A lone tryptophan, its broad indole ring carried on a strand, marked the site that a nanobody (VHH) was designed to recognize on a target annotated as cellulose synthase, possibly a single domain of it.

Target sequence: MSKQKLTILQVVPRGGISKRTNQPWEIHTAQCVLEQETSEGKQILVGTINLPNALKDSAPGDYLAEFALQQSMEGKLEPRIVSLVPFGRPTAKPAANANA

Starting nanobody: QVQLQESGGGLVQAGGSLRLSCTTSGFTSRINVVSWFRQAPGEEREFVGAIRRSDGSTDYADSVKGRFTISRDNAKNTFYLQMNSLKTEDTAVYYCAASDSDLLGADERELYQYWGQGTQVTVSS

Folding the sequences together gives this model.
Amino acid sequence: MSKQKLTILQVVPRGGISKRTNQPWEIHTAQCVLEQETSEGKQILVGTINLPNALKDSAPGDYLAEFALQQSMEGKLEPRIVSLVPFGRPTAKPAANANA
Amino acid sequence: QVQLQESGGGLVQAGGSLRLSCTTSGFTSRINVVSWFRQAPGEEREFVGAIRRSDGSTDYADSVKGRFTISRDNAKNTFYLQMNSLKTEDTAVYYCAASDSDLLGADERELYQYWGQGTQVTVSS
Repeated sequence: MSKQKLTILQVVPRGGISKRTNQPWEIHTAQCVLEQETSEGKQILVGTINLPNALKDSAPGDYLAEFALQQSMEGKLEPRIVSLVPFGRPTAKPAANANA
Repeated sequence: QVQLQESGGGLVQAGGSLRLSCTTSGFTSRINVVSWFRQAPGEEREFVGAIRRSDGSTDYADSVKGRFTISRDNAKNTFYLQMNSLKTEDTAVYYCAASDSDLLGADERELYQYWGQGTQVTVSS
């Protein structure tokens, strides 16, 4: 699969206290802009996607992203980021590869 | 990518035993916790038990504690749910799920990035 341009605008921690364990839990959601090529040309999508923990410290900026689809418990296919390779204006802590 | 596949489900009489398997493939080094969930028709999913990869610690729902045991076989990249003393209320589709979080026993759906398709367990009286 080819990589796609993904701009991370902000990574927002989300979570709460687990009712079963009474311990805090946290996930990291990227607010992002995805450029994708369609039969009608380039399209811009704005949305969110959850980051794996290996990529939770990704700085805002431009990336070449690889995606995979994974099955949810309900059987729906959902996107998951496999890797982020930064380009453009790097920040102090560049993103790590989710597979590394 | 990580993929999970359950197997070993079937029909068993109350009081019997059954062992489920969850075979993992792909980038399995990202798996820190494996948990089993179950869902009966018309009900929400229910946490069954979990194992943490880093230290082998386990945690079980009260409804199965003492009857169910989770283990793993590192050579086969497989996790097992041994179910003993089965009751009719254990009838459900059983799912394995994996998380790159290190939190043992949490049942919040968003913590589990990878899910199998499930295997049916039916316990007859």

Nothing was measured in a laboratory: all structures were computed, and each effect was judged from the predicted interface. Numbering runs sequentially along each chain rather than by an antibody scheme, and residues belong to the binder unless marked as the target's.

In the starting model, CDR3 gathered L103, E108 and L111 around target W25, while D100 hydrogen-bonded to target N53. Target R20 met F47, D107 and the backbones of Y60 and G105, and formed a salt bridge with D59 of CDR2. Framework side chains covered target M73. Each trial mutated the best design so far, called the parent.

## Trial 1: D59Y and D100Y

The predicted interface for D59Y with D100Y was far worse than the parent's. The variant could not be placed reliably and was discarded. Bulky, neutral rings had replaced the aspartates that paired with target R20 and N53, and either loss could have been responsible.

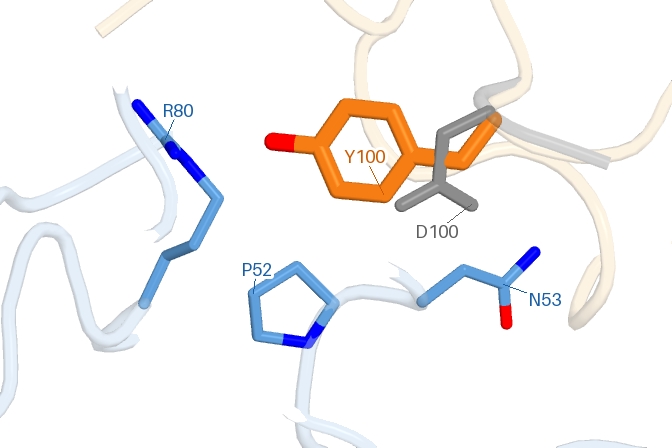
D100Y, overlaid on the parent's pose near target P52, N53 and R80, with the old side chain gray, the new one orange and target residues blue. Each close-up shows one of several predicted models, with close polar atoms joined by dashes; the description keeps to bonds found in a majority of the models.

## Trial 2: L103N and Y114A

For L103N with Y114A, predicted binding was much lower, and no dependable pose emerged. L103 had rested on target W25, and Y114 on target Q70. A polar amide and a lone methyl group were probably poor substitutes for those packing surfaces.

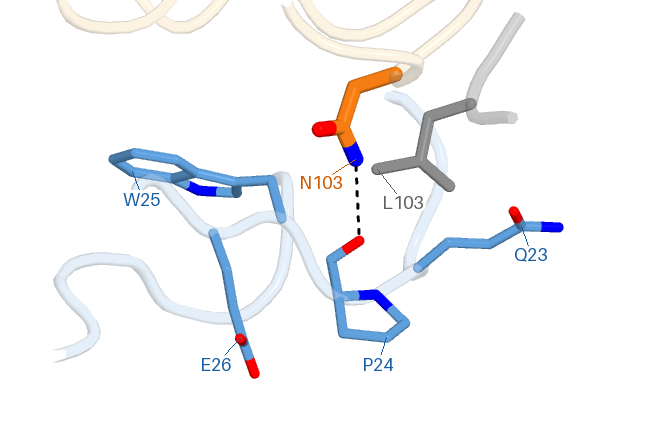
L103N beside target Q23, P24, W25 and E26.

## Trial 3: L111P and Y114I

L111P with Y114I was predicted to be unfavorable for binding. The pose shifted: P111 left target W25 for target I27 and N50 and a backbone hydrogen bond to target R80, while I114 only grazed target Q70. D59 and Y60 lost their bonds to target R20. New contacts with target T21 and Q23 apparently did not compensate.

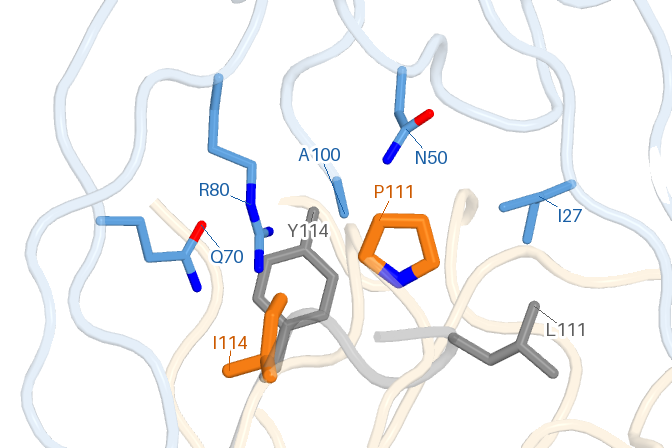
L111P and Y114I near target I27, N50, Q70 and R80, with the parent overlaid on the new pose.

## Trial 4: D100N and E108Y

The D100N, E108Y variant performed far worse than the parent in the prediction, and its placement was uncertain. E108 had hydrogen-bonded to target S18 and the backbone of target K19, where a tyrosine may have been too large. D100N kept the shape facing target N53 but removed the charge, which may also have mattered.

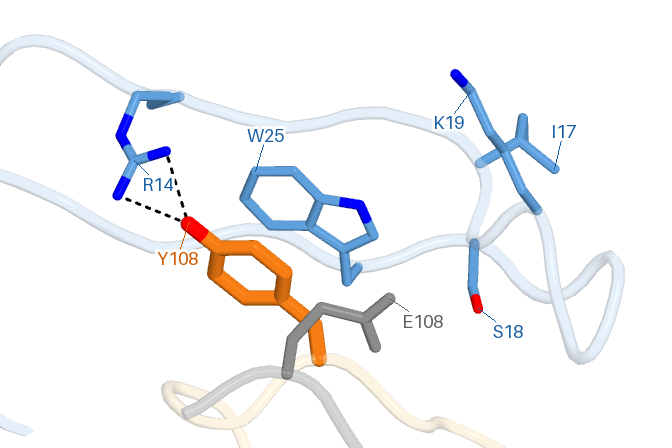
E108Y among target R14, S18, K19 and W25.

## Trial 5: F27P and L103M

The predicted interface for F27P with L103M was about equal to that of the parent, which was retained. M103 preserved the packing against target W25 and also reached target Q23, suggesting that a flexible hydrophobe could stand in for leucine. In CDR1, P27 gave up most of the contact with target N99.

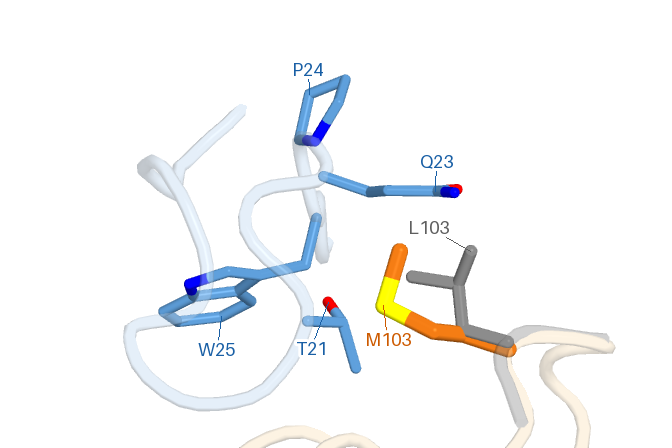
L103M beside target T21, Q23, P24 and W25.

## Trial 6: F27T and L111V

For F27T with L111V, modelled binding was lower. T27 lost target N99. V111 still touched target W25, but neighboring E110 moved onto that ring, leaving target I27 and its salt bridge with target R14, and Y95 lost target M73. The shorter, branched valine may have altered how the loop sat.

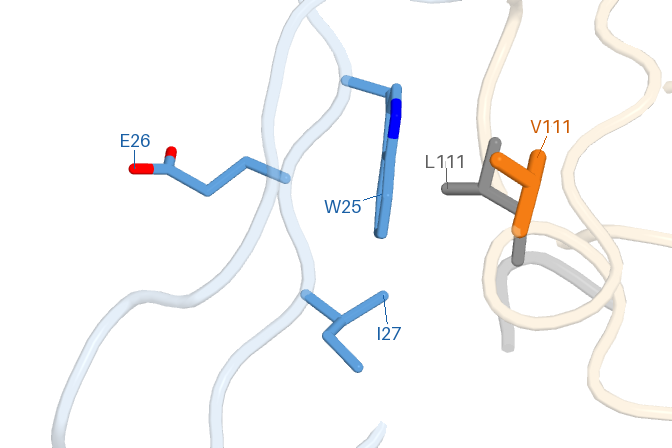
L111V against target W25, E26 and I27.

## Trial 7: F27Y and L111M

F27Y with L111M was computed to be unfavorable for binding. Y27 slipped off target N99, M111 stayed on target W25, and R109 gained contact with target M73. These contacts did not readily explain the decline.

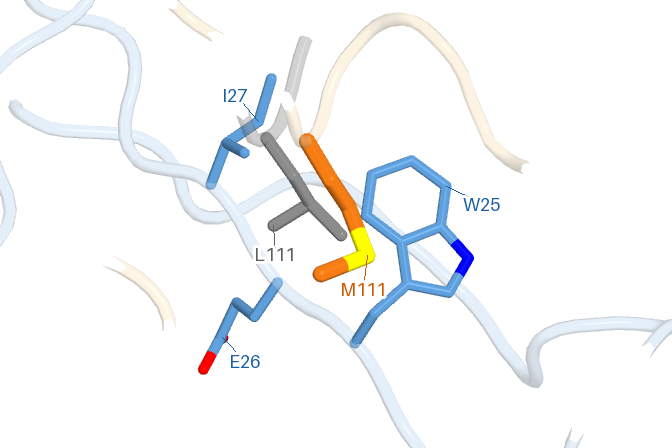
L111M against target W25, E26 and I27.

## Trial 8: L104W and A106D

The L104W, A106D variant was predicted to perform far worse than the parent, with no trustworthy pose. Both original residues had only brushed target T21, and A106 also target S18. A large indole, or another negative charge beside D107 and E108, may have disturbed the loop.

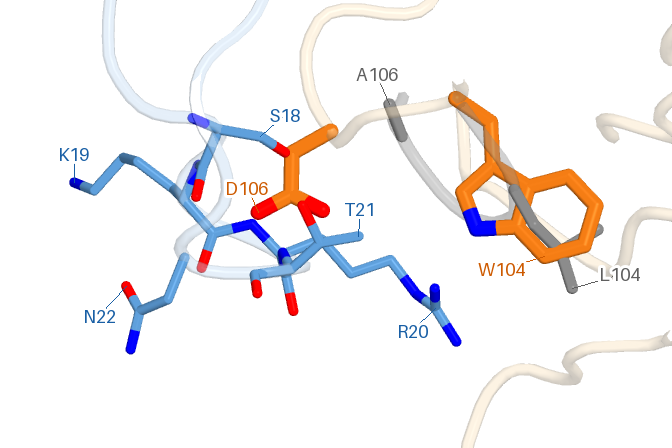
L104W and A106D, overlaid on the parent's pose along target S18 to N22.

## Trial 9: R30Y and G105Q

The computed interface for R30Y with G105Q was much poorer than the parent's, and the pose was unresolved. R30 had hydrogen-bonded to the backbone of the target's C-terminal tail, while the backbone of G105 bonded to target R20. Glycine permits tight approaches and unusual backbone angles, either of which glutamine could have prevented.

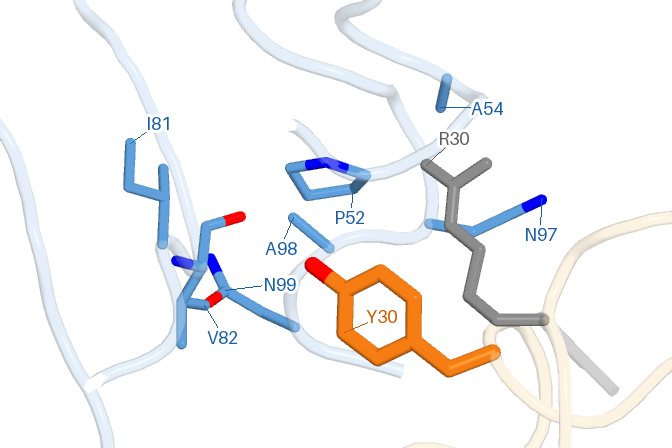
R30Y near target P52, V82, N97 and A98.

## Trial 10: D59Y and D107Y

For D59Y with D107Y, expected binding fell sharply, leaving no credible placement. Both aspartates had flanked target R20, one in a salt bridge and the other packed against it. Two tyrosines probably deprived that arginine of a complementary acidic setting.

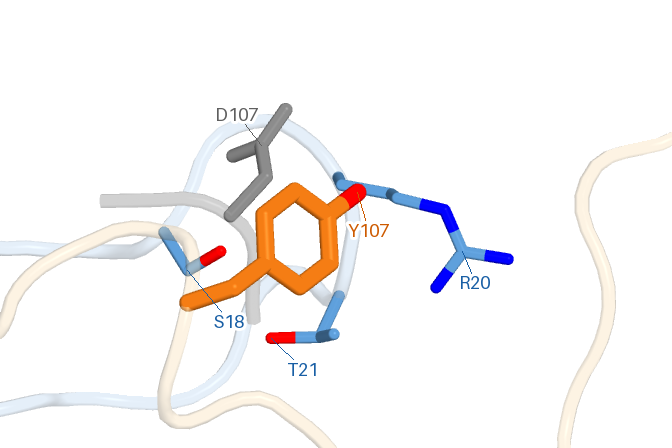
D107Y, overlaid on the parent's pose by target S18, R20 and T21.

## Trial 11: S101H and R109P

S101H with R109P was predicted to be favorable for binding. Where serine had scarcely reached target N53, the longer histidine packed against it and hydrogen-bonded both to it and to the backbone of target E26. R109 had only skimmed target E74, whereas P109 laid its nonpolar ring on target M73 and may have stiffened the loop.

R45 and G116 gained hydrogen bonds to target M73 and Q71 respectively, although Y95 lost target M73 and D100 lost its bond to the side chain of target N53. The two mutations could not be credited separately, and both were carried forward in the new parent.

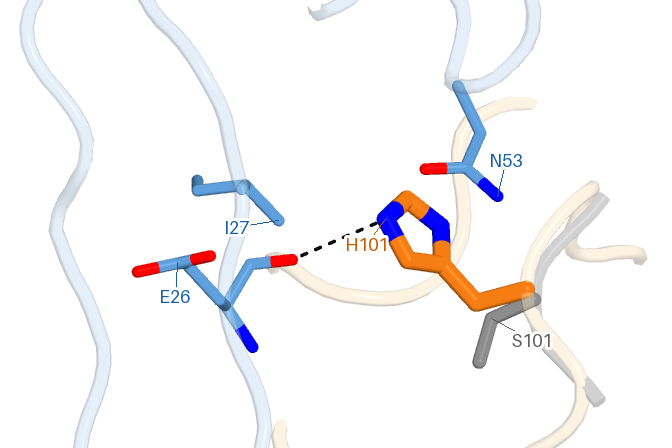
S101H beside target E26, I27 and N53.

## Trial 12: L104Y and G105D

The L104Y, G105D variant performed far worse than the new parent in the model and lacked a reliable pose. An acid near target R20 might seem attractive, but G105 had engaged that arginine through its backbone, perhaps leaving no room for a side chain. Added bulk at position 104, near target T21, was another possible cause.

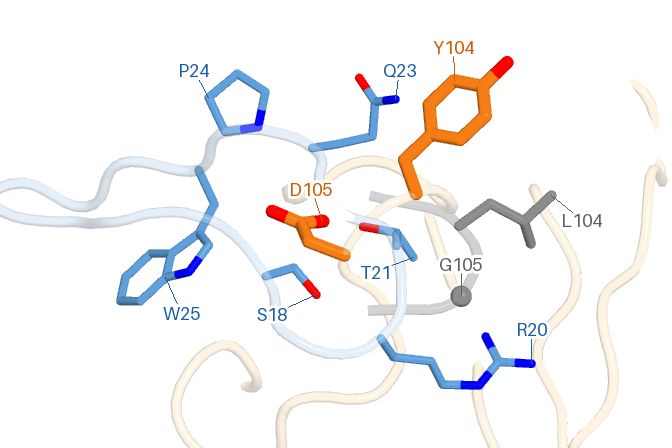
L104Y and G105D, overlaid on the parent's pose near target R20, T21 and W25.

## Trial 13: S29T and D107P

The predicted interface for S29T with D107P fell far below the parent's, with no well-defined arrangement. S29 had made no lasting contact, so suspicion fell on D107P, which removed a charge beside target R20 and constrained the backbone.

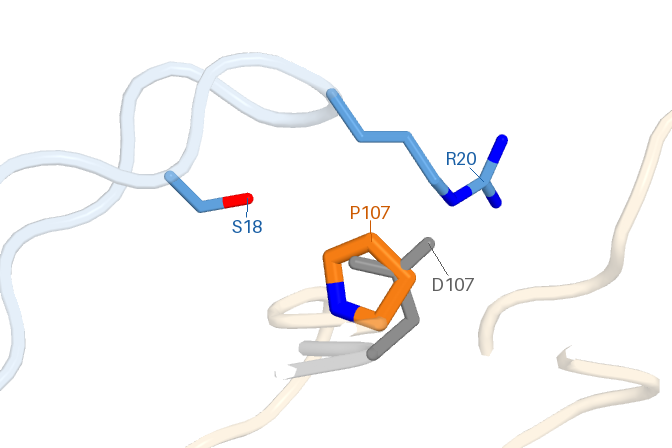
D107P beside target S18 and R20.

## Trial 14: G105P and L111A

For G105P with L111A, computed binding was much lower, and the pose was in doubt. Proline may have distorted the backbone that bonded to target R20, while alanine removed most of the side chain that had lain against target W25.

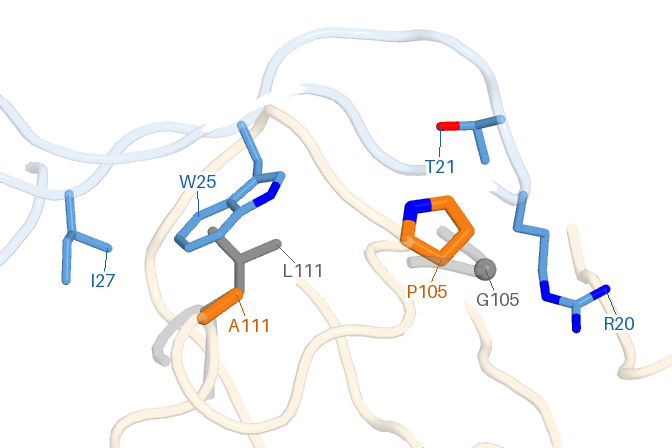
G105P and L111A near target R20, T21, W25 and I27.

## Trial 15: R30N and E108I

R30N with E108I was modelled as unfavorable for binding. In this parent R30 touched target P52 and bonded to the backbone of target V82, and N30 did neither. I108 still packed against target S18 and W25 but lacked glutamate's hydrogen bonds. H101 and G116 also lost their bonds to target E26 and Q71, and a new salt bridge from D107 to target R20 apparently did not offset the losses.

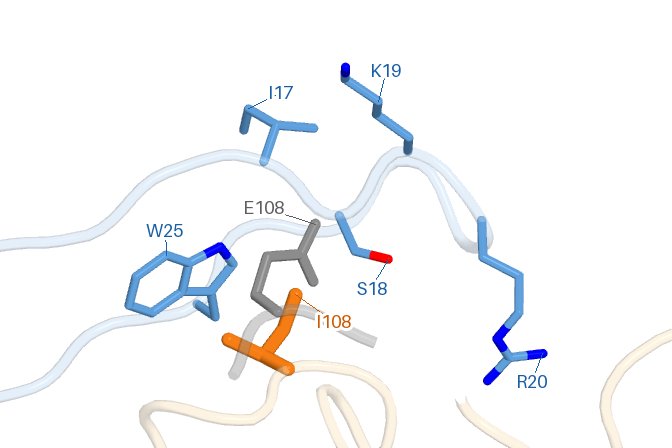
E108I among target S18, K19, R20 and W25.

## Trial 16: D100G and G105R

The D100G, G105R variant was predicted to perform far worse than the parent and could not be positioned with confidence. D100G removed the side chain lying against target N53. G105R brought bulk and positive charge toward target R20, plausibly causing both crowding and repulsion.

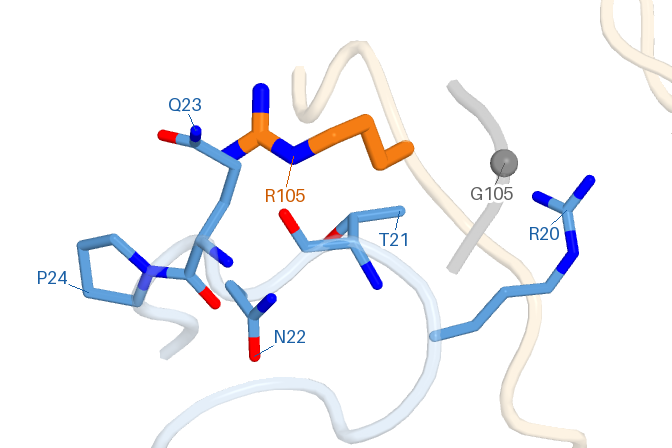
G105R, overlaid on the parent's pose along target R20 to P24.

## Trial 17: D100I and E110A

The modelled interface for D100I with E110A was far worse than the parent's, again without a dependable pose. Isoleucine offered no polar side chain to target N53, and alanine was probably too short to keep E110's packing against target W25 and I27.

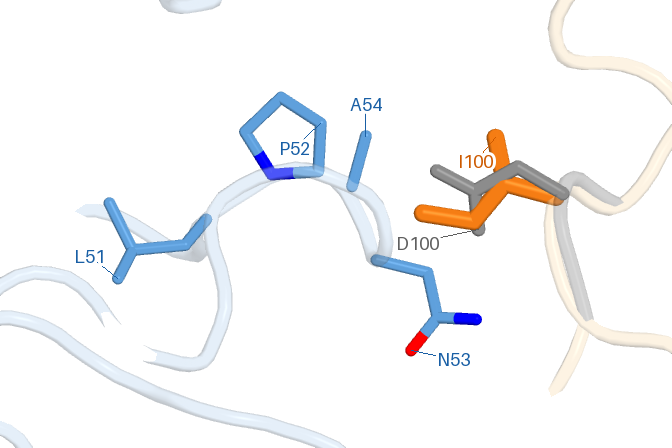
D100I, overlaid on the parent's pose along target L51 to A54.

## Trial 18: D107T and E108D

For D107T with E108D, predicted binding dropped steeply, and no clear pose remained. The mutations were chemically modest, but one removed an acid beside target R20 and the other shortened the reach toward target S18, K19 and W25. Either could have upset a close fit.

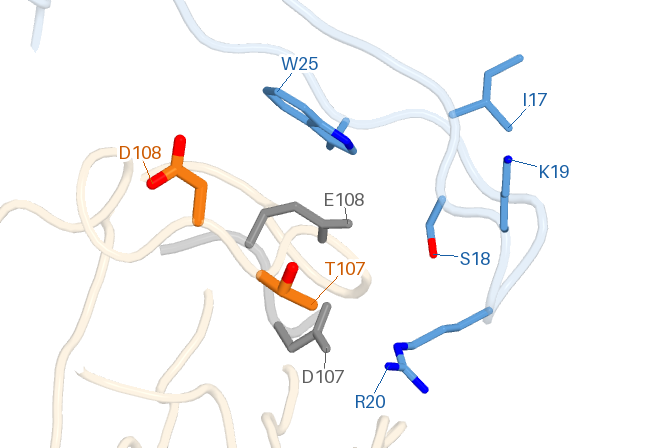
D107T and E108D near target S18, K19, R20 and W25.

## Trial 19: R30V and A106N

R30V with A106N was predicted to be favorable for binding, and both mutations were kept. Whereas alanine had only grazed target S18 and T21, N106 packed against target W25, whose ring may suit a flat, neutral amide. V30 gave up target P52 and V82, and E108 lost target S18 and K19 while staying on the tryptophan. The new packing was a plausible benefit, but the contacts alone did not account for the net gain.

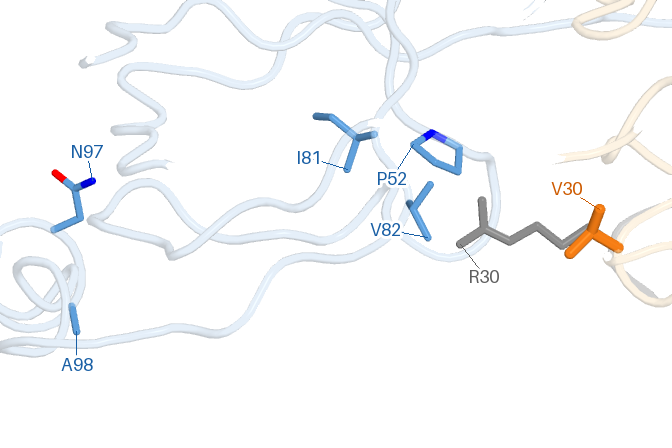
R30V near target P52, I81 and V82.

## The resulting design

The best design carried R30V, S101H, A106N and R109P. It was predicted to be far better than the start, with moderate confidence in its modelled interface.

Final nanobody: QVQLQESGGGLVQAGGSLRLSCTTSGFTSVINVVSWFRQAPGEEREFVGAIRRSDGSTDYADSVKGRFTISRDNAKNTFYLQMNSLKTEDTAVYYCAASDHDLLGNDEPELYQYWGQGTQVTVSS

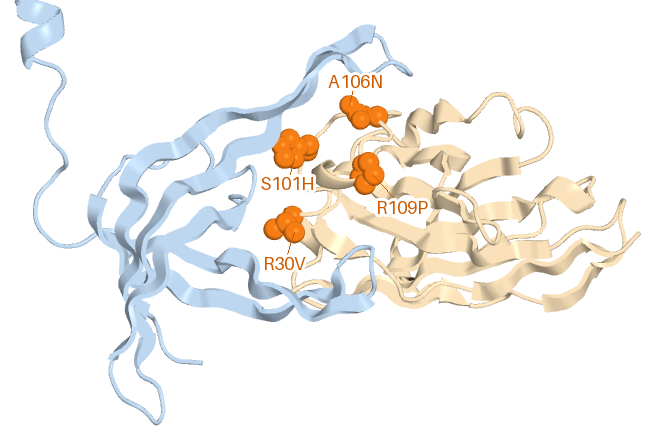
The final complex, with the target pale blue, the binder pale orange and side chains that differ from the start as orange spheres.

## What the predictions favored

Because mutations came in pairs, preferences at single positions remained inferences. Around target W25, the predictions favored close packing: leucine at 111, leucine or methionine at 103, asparagine at 106 and glutamate at 108, with E110 reaching target R14 and I27. At target R20 they favored acidic D59 and D107, aromatic F47, and backbone hydrogen bonds from Y60 and G105. Target N53 was best served by polar D100 and H101, target M73 by P109 with framework R45 and W115, and target Q70 by the ring of Y114. CDR1 needed no steady contact.

The predictions argued against giving position 105 a side chain, placing large aromatics at 104, or replacing D59, D100, D107, E108, L111 or Y114, since every pair containing such a mutation fared worse. They favored leaving those residues intact and adding contacts from CDR3 positions that had previously only skimmed the target.